# Changing a minibinder against a Limosilactobacillus UPF0342 protein

The target is the UPF0342 protein FC21_GL001293 from Limosilactobacillus. Its binding site is mostly helical, with a short loop, and mixes hydrophobic side chains with amides and charged groups.

Target sequence: MEEKTNMVNIFDTANELAHQMVETDEYKELKAAVEALKADEIAVKLFREFQSSQAAAQQKAAQGTELSEDEMNKIQDMAKQVSAQPSIVKLMEKEQRMNQMIQQIDQNVTSPIRGLYADLFEAPADK

The starting design, a 69-residue minibinder with four helices, is the first baseline: SRSQKVKSLLFLFFLAARSGSDESAARFLKKAYEVSDNPEEVRKVKEKVESALKNPLEFFFVALEILLS

Folding the sequences together gives this model.
Amino acid sequence: MEEKTNMVNIFDTANELAHQMVETDEYKELKAAVEALKADEIAVKLFREFQSSQAAAQQKAAQGTELSEDEMNKIQDMAKQVSAQPSIVKLMEKEQRMNQMIQQIDQNVTSPIRGLYADLFEAPADK
Amino acid sequence: SRSQKVKSLLFLFFLAARSGSDESAARFLKKAYEVSDNPEEVRKVKEKVESALKNPLEFFFVALEILLS
Repeated sequence: MEEKTNMVNIFDTANELAHQMVETDEYKELKAAVEALKADEIAVKLFREFQSSQAAAQQKAAQGTELSEDEMNKIQDMAKQVSAQPSIVKLMEKEQRMNQMIQQIDQNVTSPIRGLYADLFEAPADK
Repeated sequence: SRSQKVKSLLFLFFLAARSGSDESAARFLKKAYEVSDNPEEVRKVKEKVESALKNPLEFFFVALEILLS
């Protein structure tokens, strides 16, 4: 094994990972689902209305104020309409698959860092 | 209903956490545990929210999952 002090550039490696990510089935299927949603005018309109309806709830959440029963019912009714759209159901499925892959990447990347702290929180392991 | 109240509290927990309102988020989560008959379900939603917030790409559908669970 050669020692290559100039070969270590984690940001070049991250860029390579991004290039490989767009070649995965997970990415391609998510991209197709996003494009299908964009072409579904009814679904896009409902999705945007749902996002807008959260504005008052967001403000109340930041202030620690609870929602009334009527406010919660209204937001849930909009959520039901959005989630009934086939293009949104498909997108949610593909988002879930992509999120699982991203979580695995995060675990792999951060594992060495967590290892540094093991001795501080548990019985130490010999180096 | 009790289940509906828990969903409302967990939805508010998500929104508060997303905006960085950590004190409000903690209060909503605590109350969700106090109201719920099933603390394991509250813990599962808590973990889903925290995982989504750590993801550099926040996916748009976490709110739907909470509201309709």

All structures and binding effects described here are computed, and none is measured. Each mutant is built on the baseline, the best design so far, and compared with it. Changes are always in the binder.

## A16Y, S24Y and L67A

With A16Y, S24Y and L67A, computed binding goes down sharply. Binder L67, on helix 4, lies against target F50, M72, I75, Q76 and A79. Alanine keeps only F50 and a backbone hydrogen bond to Q76, probably leaving hydrophobic space unfilled. Binder position 24 also loses hydrogen bonds to the target backbone.

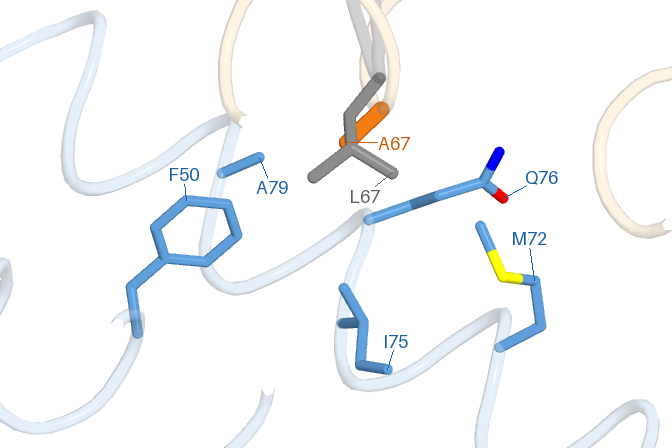
L67A beside target F50, M72, I75, Q76 and A79, with the old side chain gray, the new one orange and target residues blue. These views use one predicted model apiece and draw its polar contacts as dashes; the discussion ignores those that don't recur across predictions.

## F11D and R18Y

F11D and R18Y, both on helix 1, bring a large predicted loss. The mutant cannot be placed reliably, so its contacts are unknown. Binder F11 normally covers target Q54, L67 and I75, a largely nonpolar patch that should suit aspartate poorly. Binder R18 normally hydrogen-bonds to target Q58.

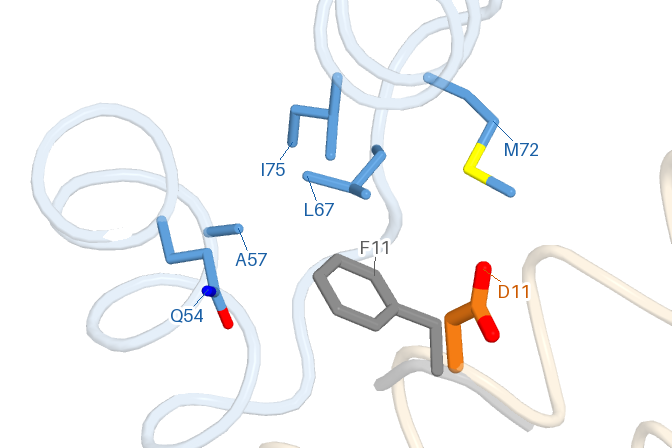
F11D, overlaid on the baseline pose, near target Q54, L67 and I75.

## L9R and S24F

L9R with S24F leaves predicted affinity about the same, and the baseline stays. Binder R9 forms a salt bridge with target E66, but binder K5 loses its own. On helix 2, F24 trades hydrogen bonds for contact with target A62, Q63 and G64. These exchanges may cancel.

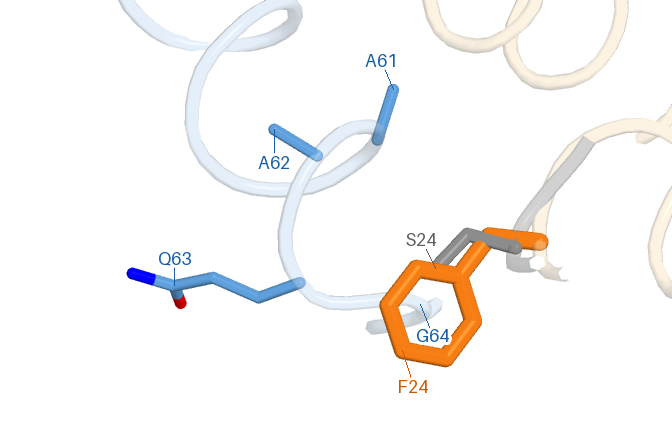
S24F beside target A62, Q63 and G64.

## F60M, L67K and L68S

The F60M, L67K and L68S mutant is predicted to bind far more weakly. Binder M60 still meets target F47, but K67 only grazes target Q76, and S68 lets go of target A79 and K80. Replacing both leucines with polar residues probably strips helix 4 of much of its hydrophobic grip.

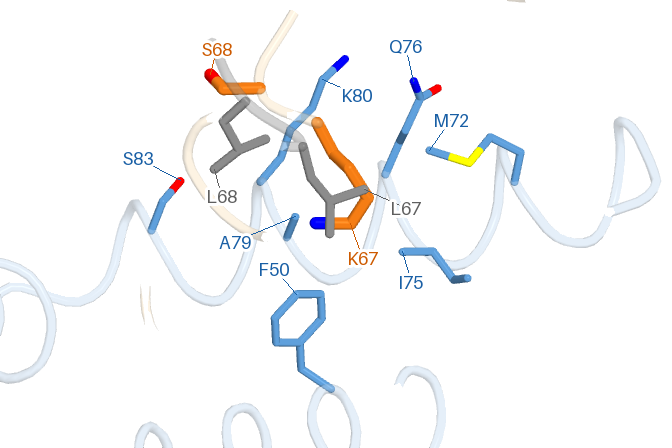
L67K and L68S near target F50, I75, Q76, A79 and K80.

## N55Y and F60L

N55Y with F60L is expected to enhance affinity, and this mutant becomes the baseline. In the loop before helix 4, binder N55 hydrogen-bonds to target N99; tyrosine instead rests against target I102 and hydrogen-bonds to D106. Binder L60 adds target F50 and I88 to its contact with F47. Either better fit could explain the gain.

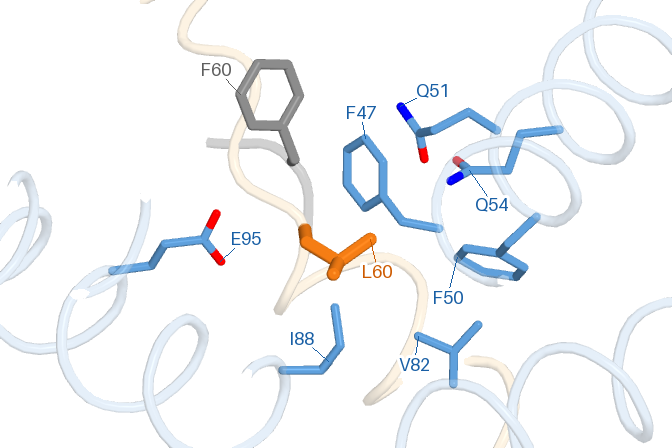
F60L among target F47, F50 and I88.

## L12F and A16L

Computed binding holds steady with L12F and A16L, so neither is kept. On helix 1, binder F12 adds target A57 and K60 to its contacts, and L16 adds target A62. Neighboring contacts disappear, however, including the hydrogen bond from binder R18 to target Q58.

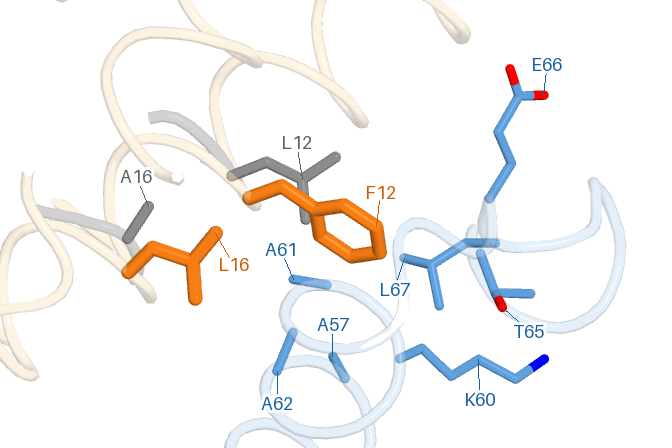
L12F and L16 replacing A16, beside target A57, K60, A61 and A62.

## A16H, Y55W and F61I

A large predicted loss follows A16H, Y55W and F61I. Binder W55 still touches target I102 and D106 but lacks tyrosine's hydrogen bond. I61 keeps target M92 while losing E95, Q96 and N99, and binder position 16 moves from target A61 to Q58. Any of these could contribute.

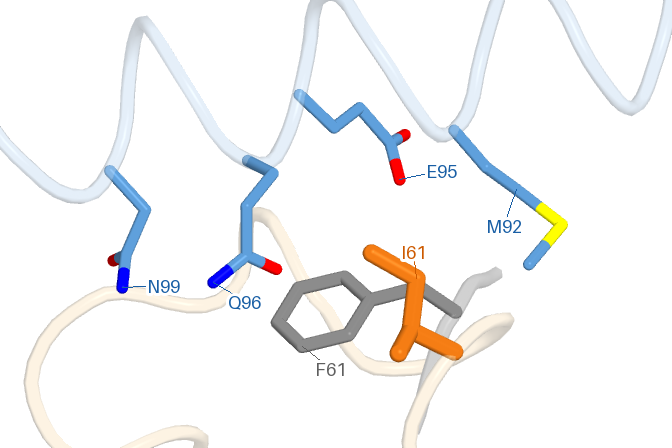
F61I near target M92, E95, Q96 and N99.

## L12W, L15N and A63E

L12W, L15N and A63E are expected to reduce affinity greatly, and the binder shifts on the target. Binder N15 puts a polar group where leucine lay against target A57 and Q58. W12 exchanges target A61 for M72, and E63 leaves target F50 to hydrogen-bond with Q96. The shift obscures individual effects.

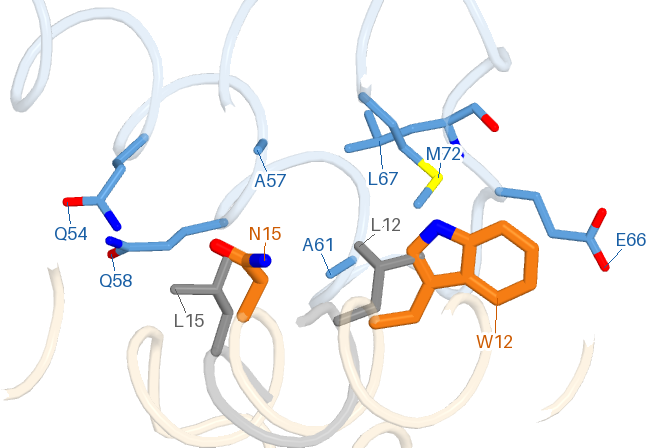
L12W and L15N near target A57, Q58, A61, L67 and M72.

## F14Y, A16Y and S21M

Computed binding falls steeply with F14Y, A16Y and S21M. Binder positions 14 and 21 keep much the same contacts. Y16 reaches past target A61 to G64 and the T65 backbone, while binder K5 and L9 lose target E66. The ring may push helix 1 out of position.

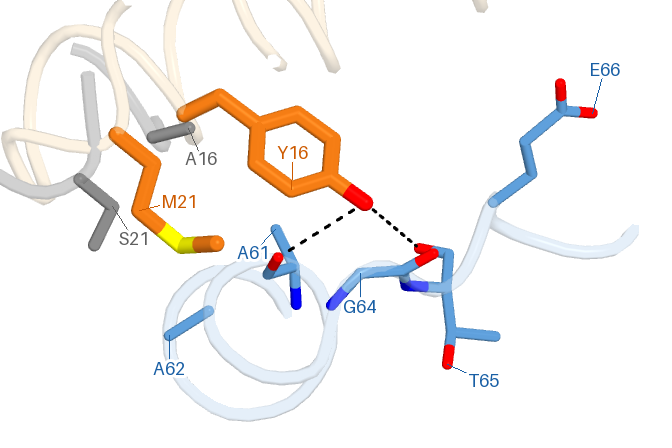
A16Y and S21M beside target A61, A62, G64 and T65.

## S24Q and S51E

S24Q and S51E give a predicted gain, and both enter the baseline. The local contacts do not explain it: binder Q24 rests on target G64 without serine's hydrogen bonds, and E51, on helix 3, only brushes target Q103. New contacts from binder Y55 to target Q103, and binder L57 to target M98 and N99, may help.

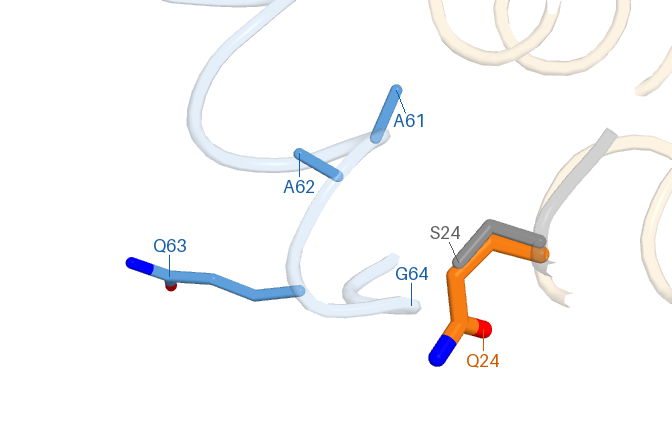
S24Q near target A62, Q63 and G64.

## L9Y, L12S and E58L

L9Y, L12S and E58L make no clear difference to predicted affinity, and the baseline stands. Binder Y9 gains a hydrogen bond to target E66, S12 largely withdraws from target A61, E66 and L67, and L58 loses glutamate's hydrogen bond to target N99. A large side chain at binder position 12 appears dispensable.

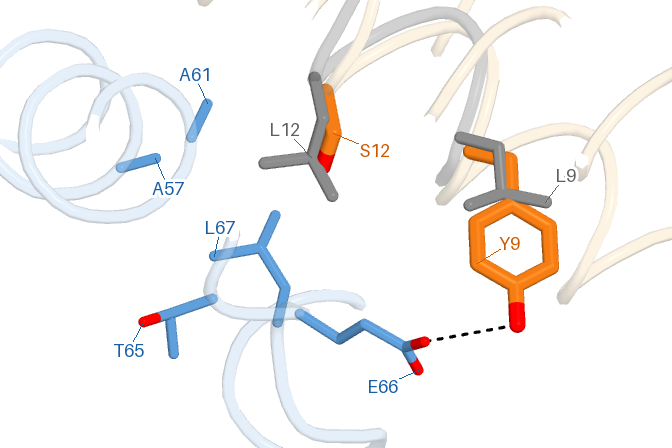
L12S and L9Y near target A61, E66 and L67.

## S19G, Q24P and Y55N

With S19G, Q24P and Y55N, the design is predicted to bind more weakly. Binder N55 returns to target N99, abandoning I102, Q103 and D106. G19 and P24 make only faint contact, and both glycine and proline can destabilize helices.

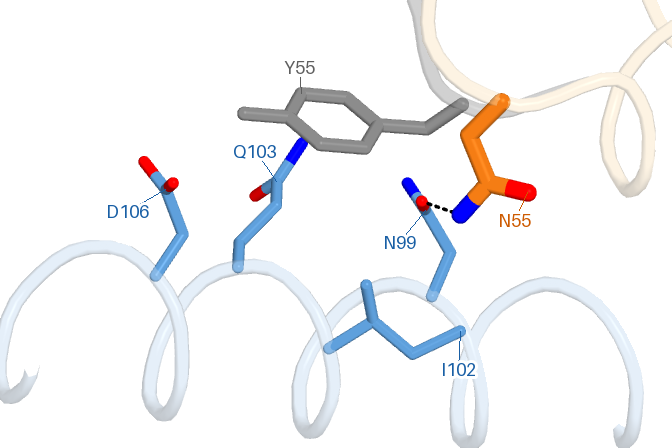
Y55N near target N99, I102, Q103 and D106.

## E51Q, E58Q and L67H

E51Q, E58Q and L67H produce a large predicted loss. Binder Q51 remains marginal, and Q58 loses target Q96 and the hydrogen bond to N99. Binder H67 keeps most of leucine's neighbors, including target F50, M72 and I75, but its polar ring probably suits them less well.

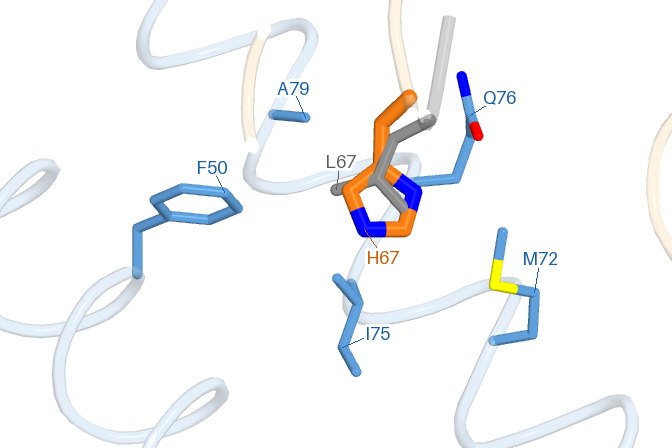
L67H among target F50, M72, I75, Q76 and A79.

## F28V and Y55H

Computed binding goes down with F28V and Y55H. On helix 2, binder V28 seems too short to reach target A61 and G64 as phenylalanine does. Binder H55 touches target N99 and Q103 but misses I102 and D106. Every replacement of Y55 so far loses the D106 hydrogen bond, suggesting that tyrosine's length and hydroxyl matter.

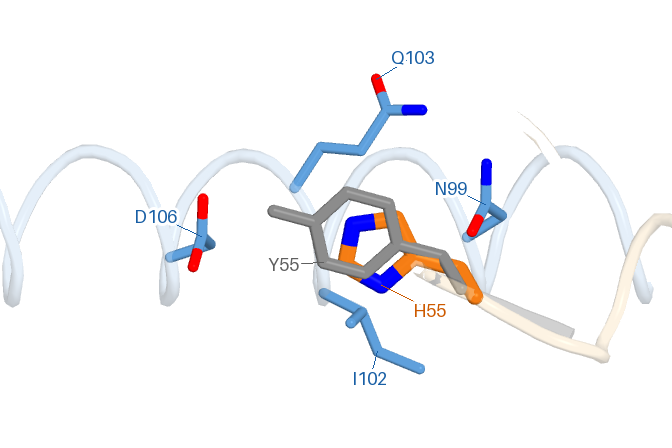
Y55H near target N99, I102, Q103 and D106.

## F11Y and L15I

Predicted affinity is essentially unchanged by F11Y and L15I, which are not kept. Binder Y11 stays on target I75 and hydrogen-bonds to Q54, while I15 keeps target Q58 but loses A57. Preserving the ring and the aliphatic side chain may be enough.

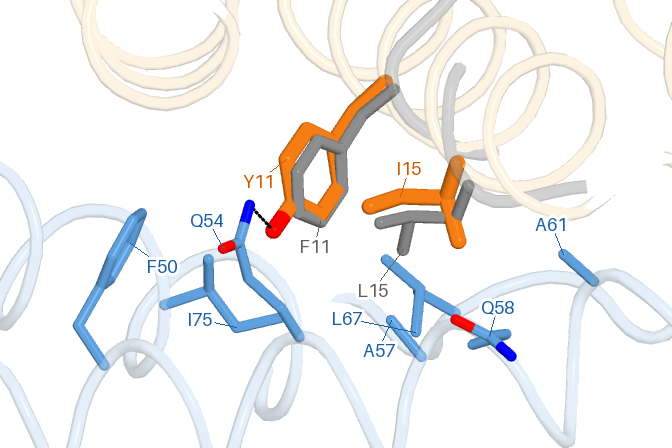
F11Y and L15I beside target Q54, A57, Q58 and I75.

## L15D and L60Y

The L15D and L60Y mutant is predicted to bind much more weakly. Binder D15 loses target A57 and brings charge to a surface that leucine covered. Binder Y60 keeps target F47 and F50 but exchanges M92 for Q54. Polar groups at either position may be costly to bury.

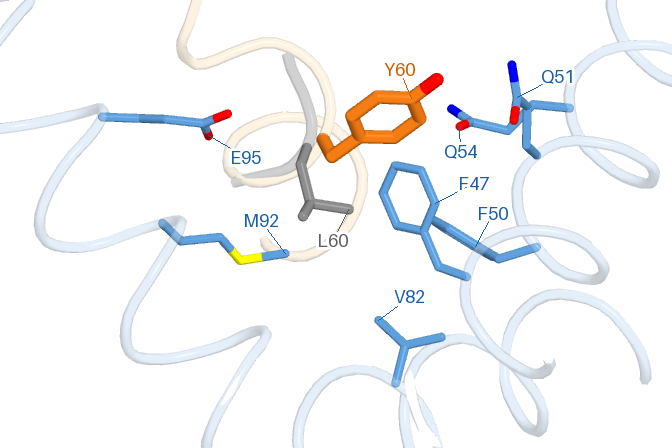
L60Y near target F47, F50, Q54 and M92.

## L12S, E58L and F61K

Computed binding goes up with L12S, E58L and F61K, making this mutant the baseline. Binder S12 makes little contact, L58 rests on target N99, and K61 moves from target M92 to Q96. The first two changes were neutral alongside L9Y, so lysine may help by suiting this polar edge. No mutant isolates it, and the contacts offer no clear explanation.

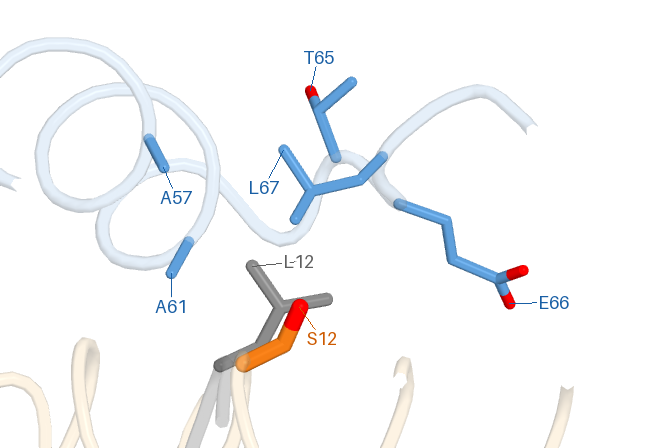
L12S near target A61, E66 and L67.

## S12H and E51R

S12H and E51R leave computed binding level, and the baseline is retained. Binder H12 restores contact with target A61, E66 and L67 and hydrogen-bonds to the backbone of L67, without evident benefit. Binder R51, like the glutamate in this baseline, hydrogen-bonds to target Q103, a neutral amide that can pair with either charge.

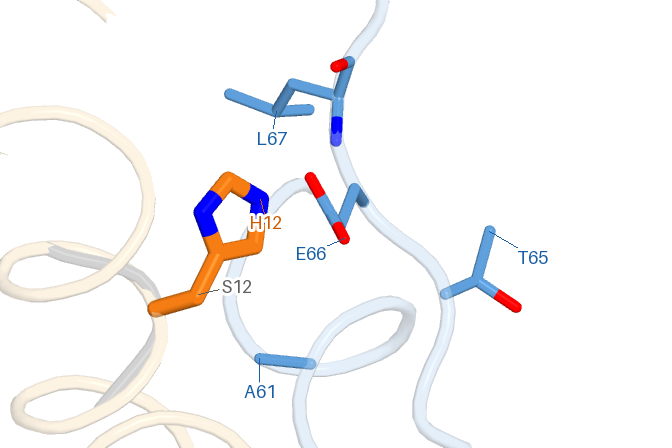
S12H beside target A61, E66 and L67.

## The final design

The best design carries L12S, S24Q, S51E, N55Y, E58L, F60L and F61K. It is predicted to bind far more tightly than the start, and its interface is modelled with confidence.

Final sequence: SRSQKVKSLLFSFFLAARSGSDEQAARFLKKAYEVSDNPEEVRKVKEKVEEALKYPLLFLKVALEILLS

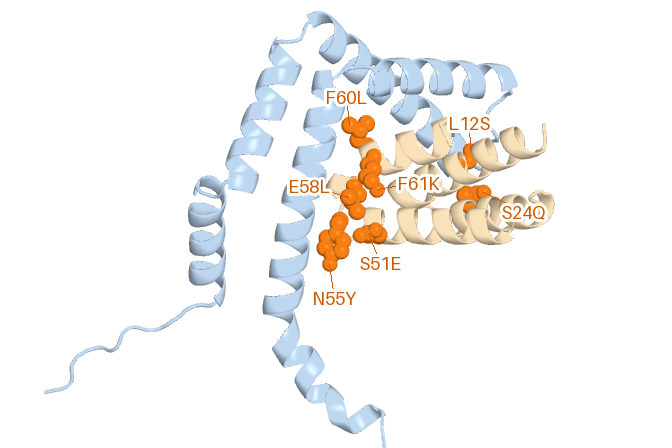
The final complex, with the target pale blue, the binder pale orange and side chains that differ from the start as orange spheres.

## What this target wants

Every mutant combines changes, so preferences at single positions are inferences.

The predictions favor leucines at binder positions 60, 64, 67 and 68, covering the hydrophobic surface around target F47, F50, M72, I75, A79 and M92. Binder L67 appears especially sensitive: alanine, lysine and histidine all accompany large predicted losses.

At binder position 55, they favor tyrosine, which can both cover target I102 and hydrogen-bond to D106. Helix 1 appears to need an aromatic ring at position 11 and an aliphatic residue at 15, while binder F28 supplies a ring against the target loop. Around these, binder K5 and K31 pair with target E66, and binder R18 hydrogen-bonds to target Q54 and Q58.

Binder positions 9, 12, 24 and 51 tolerate varied side chains, and extra contact there need not improve predicted affinity. The predictions argue against aspartate at binder position 11, polar residues at 15, aromatic rings at 16, and small or polar replacements for the leucine at 67.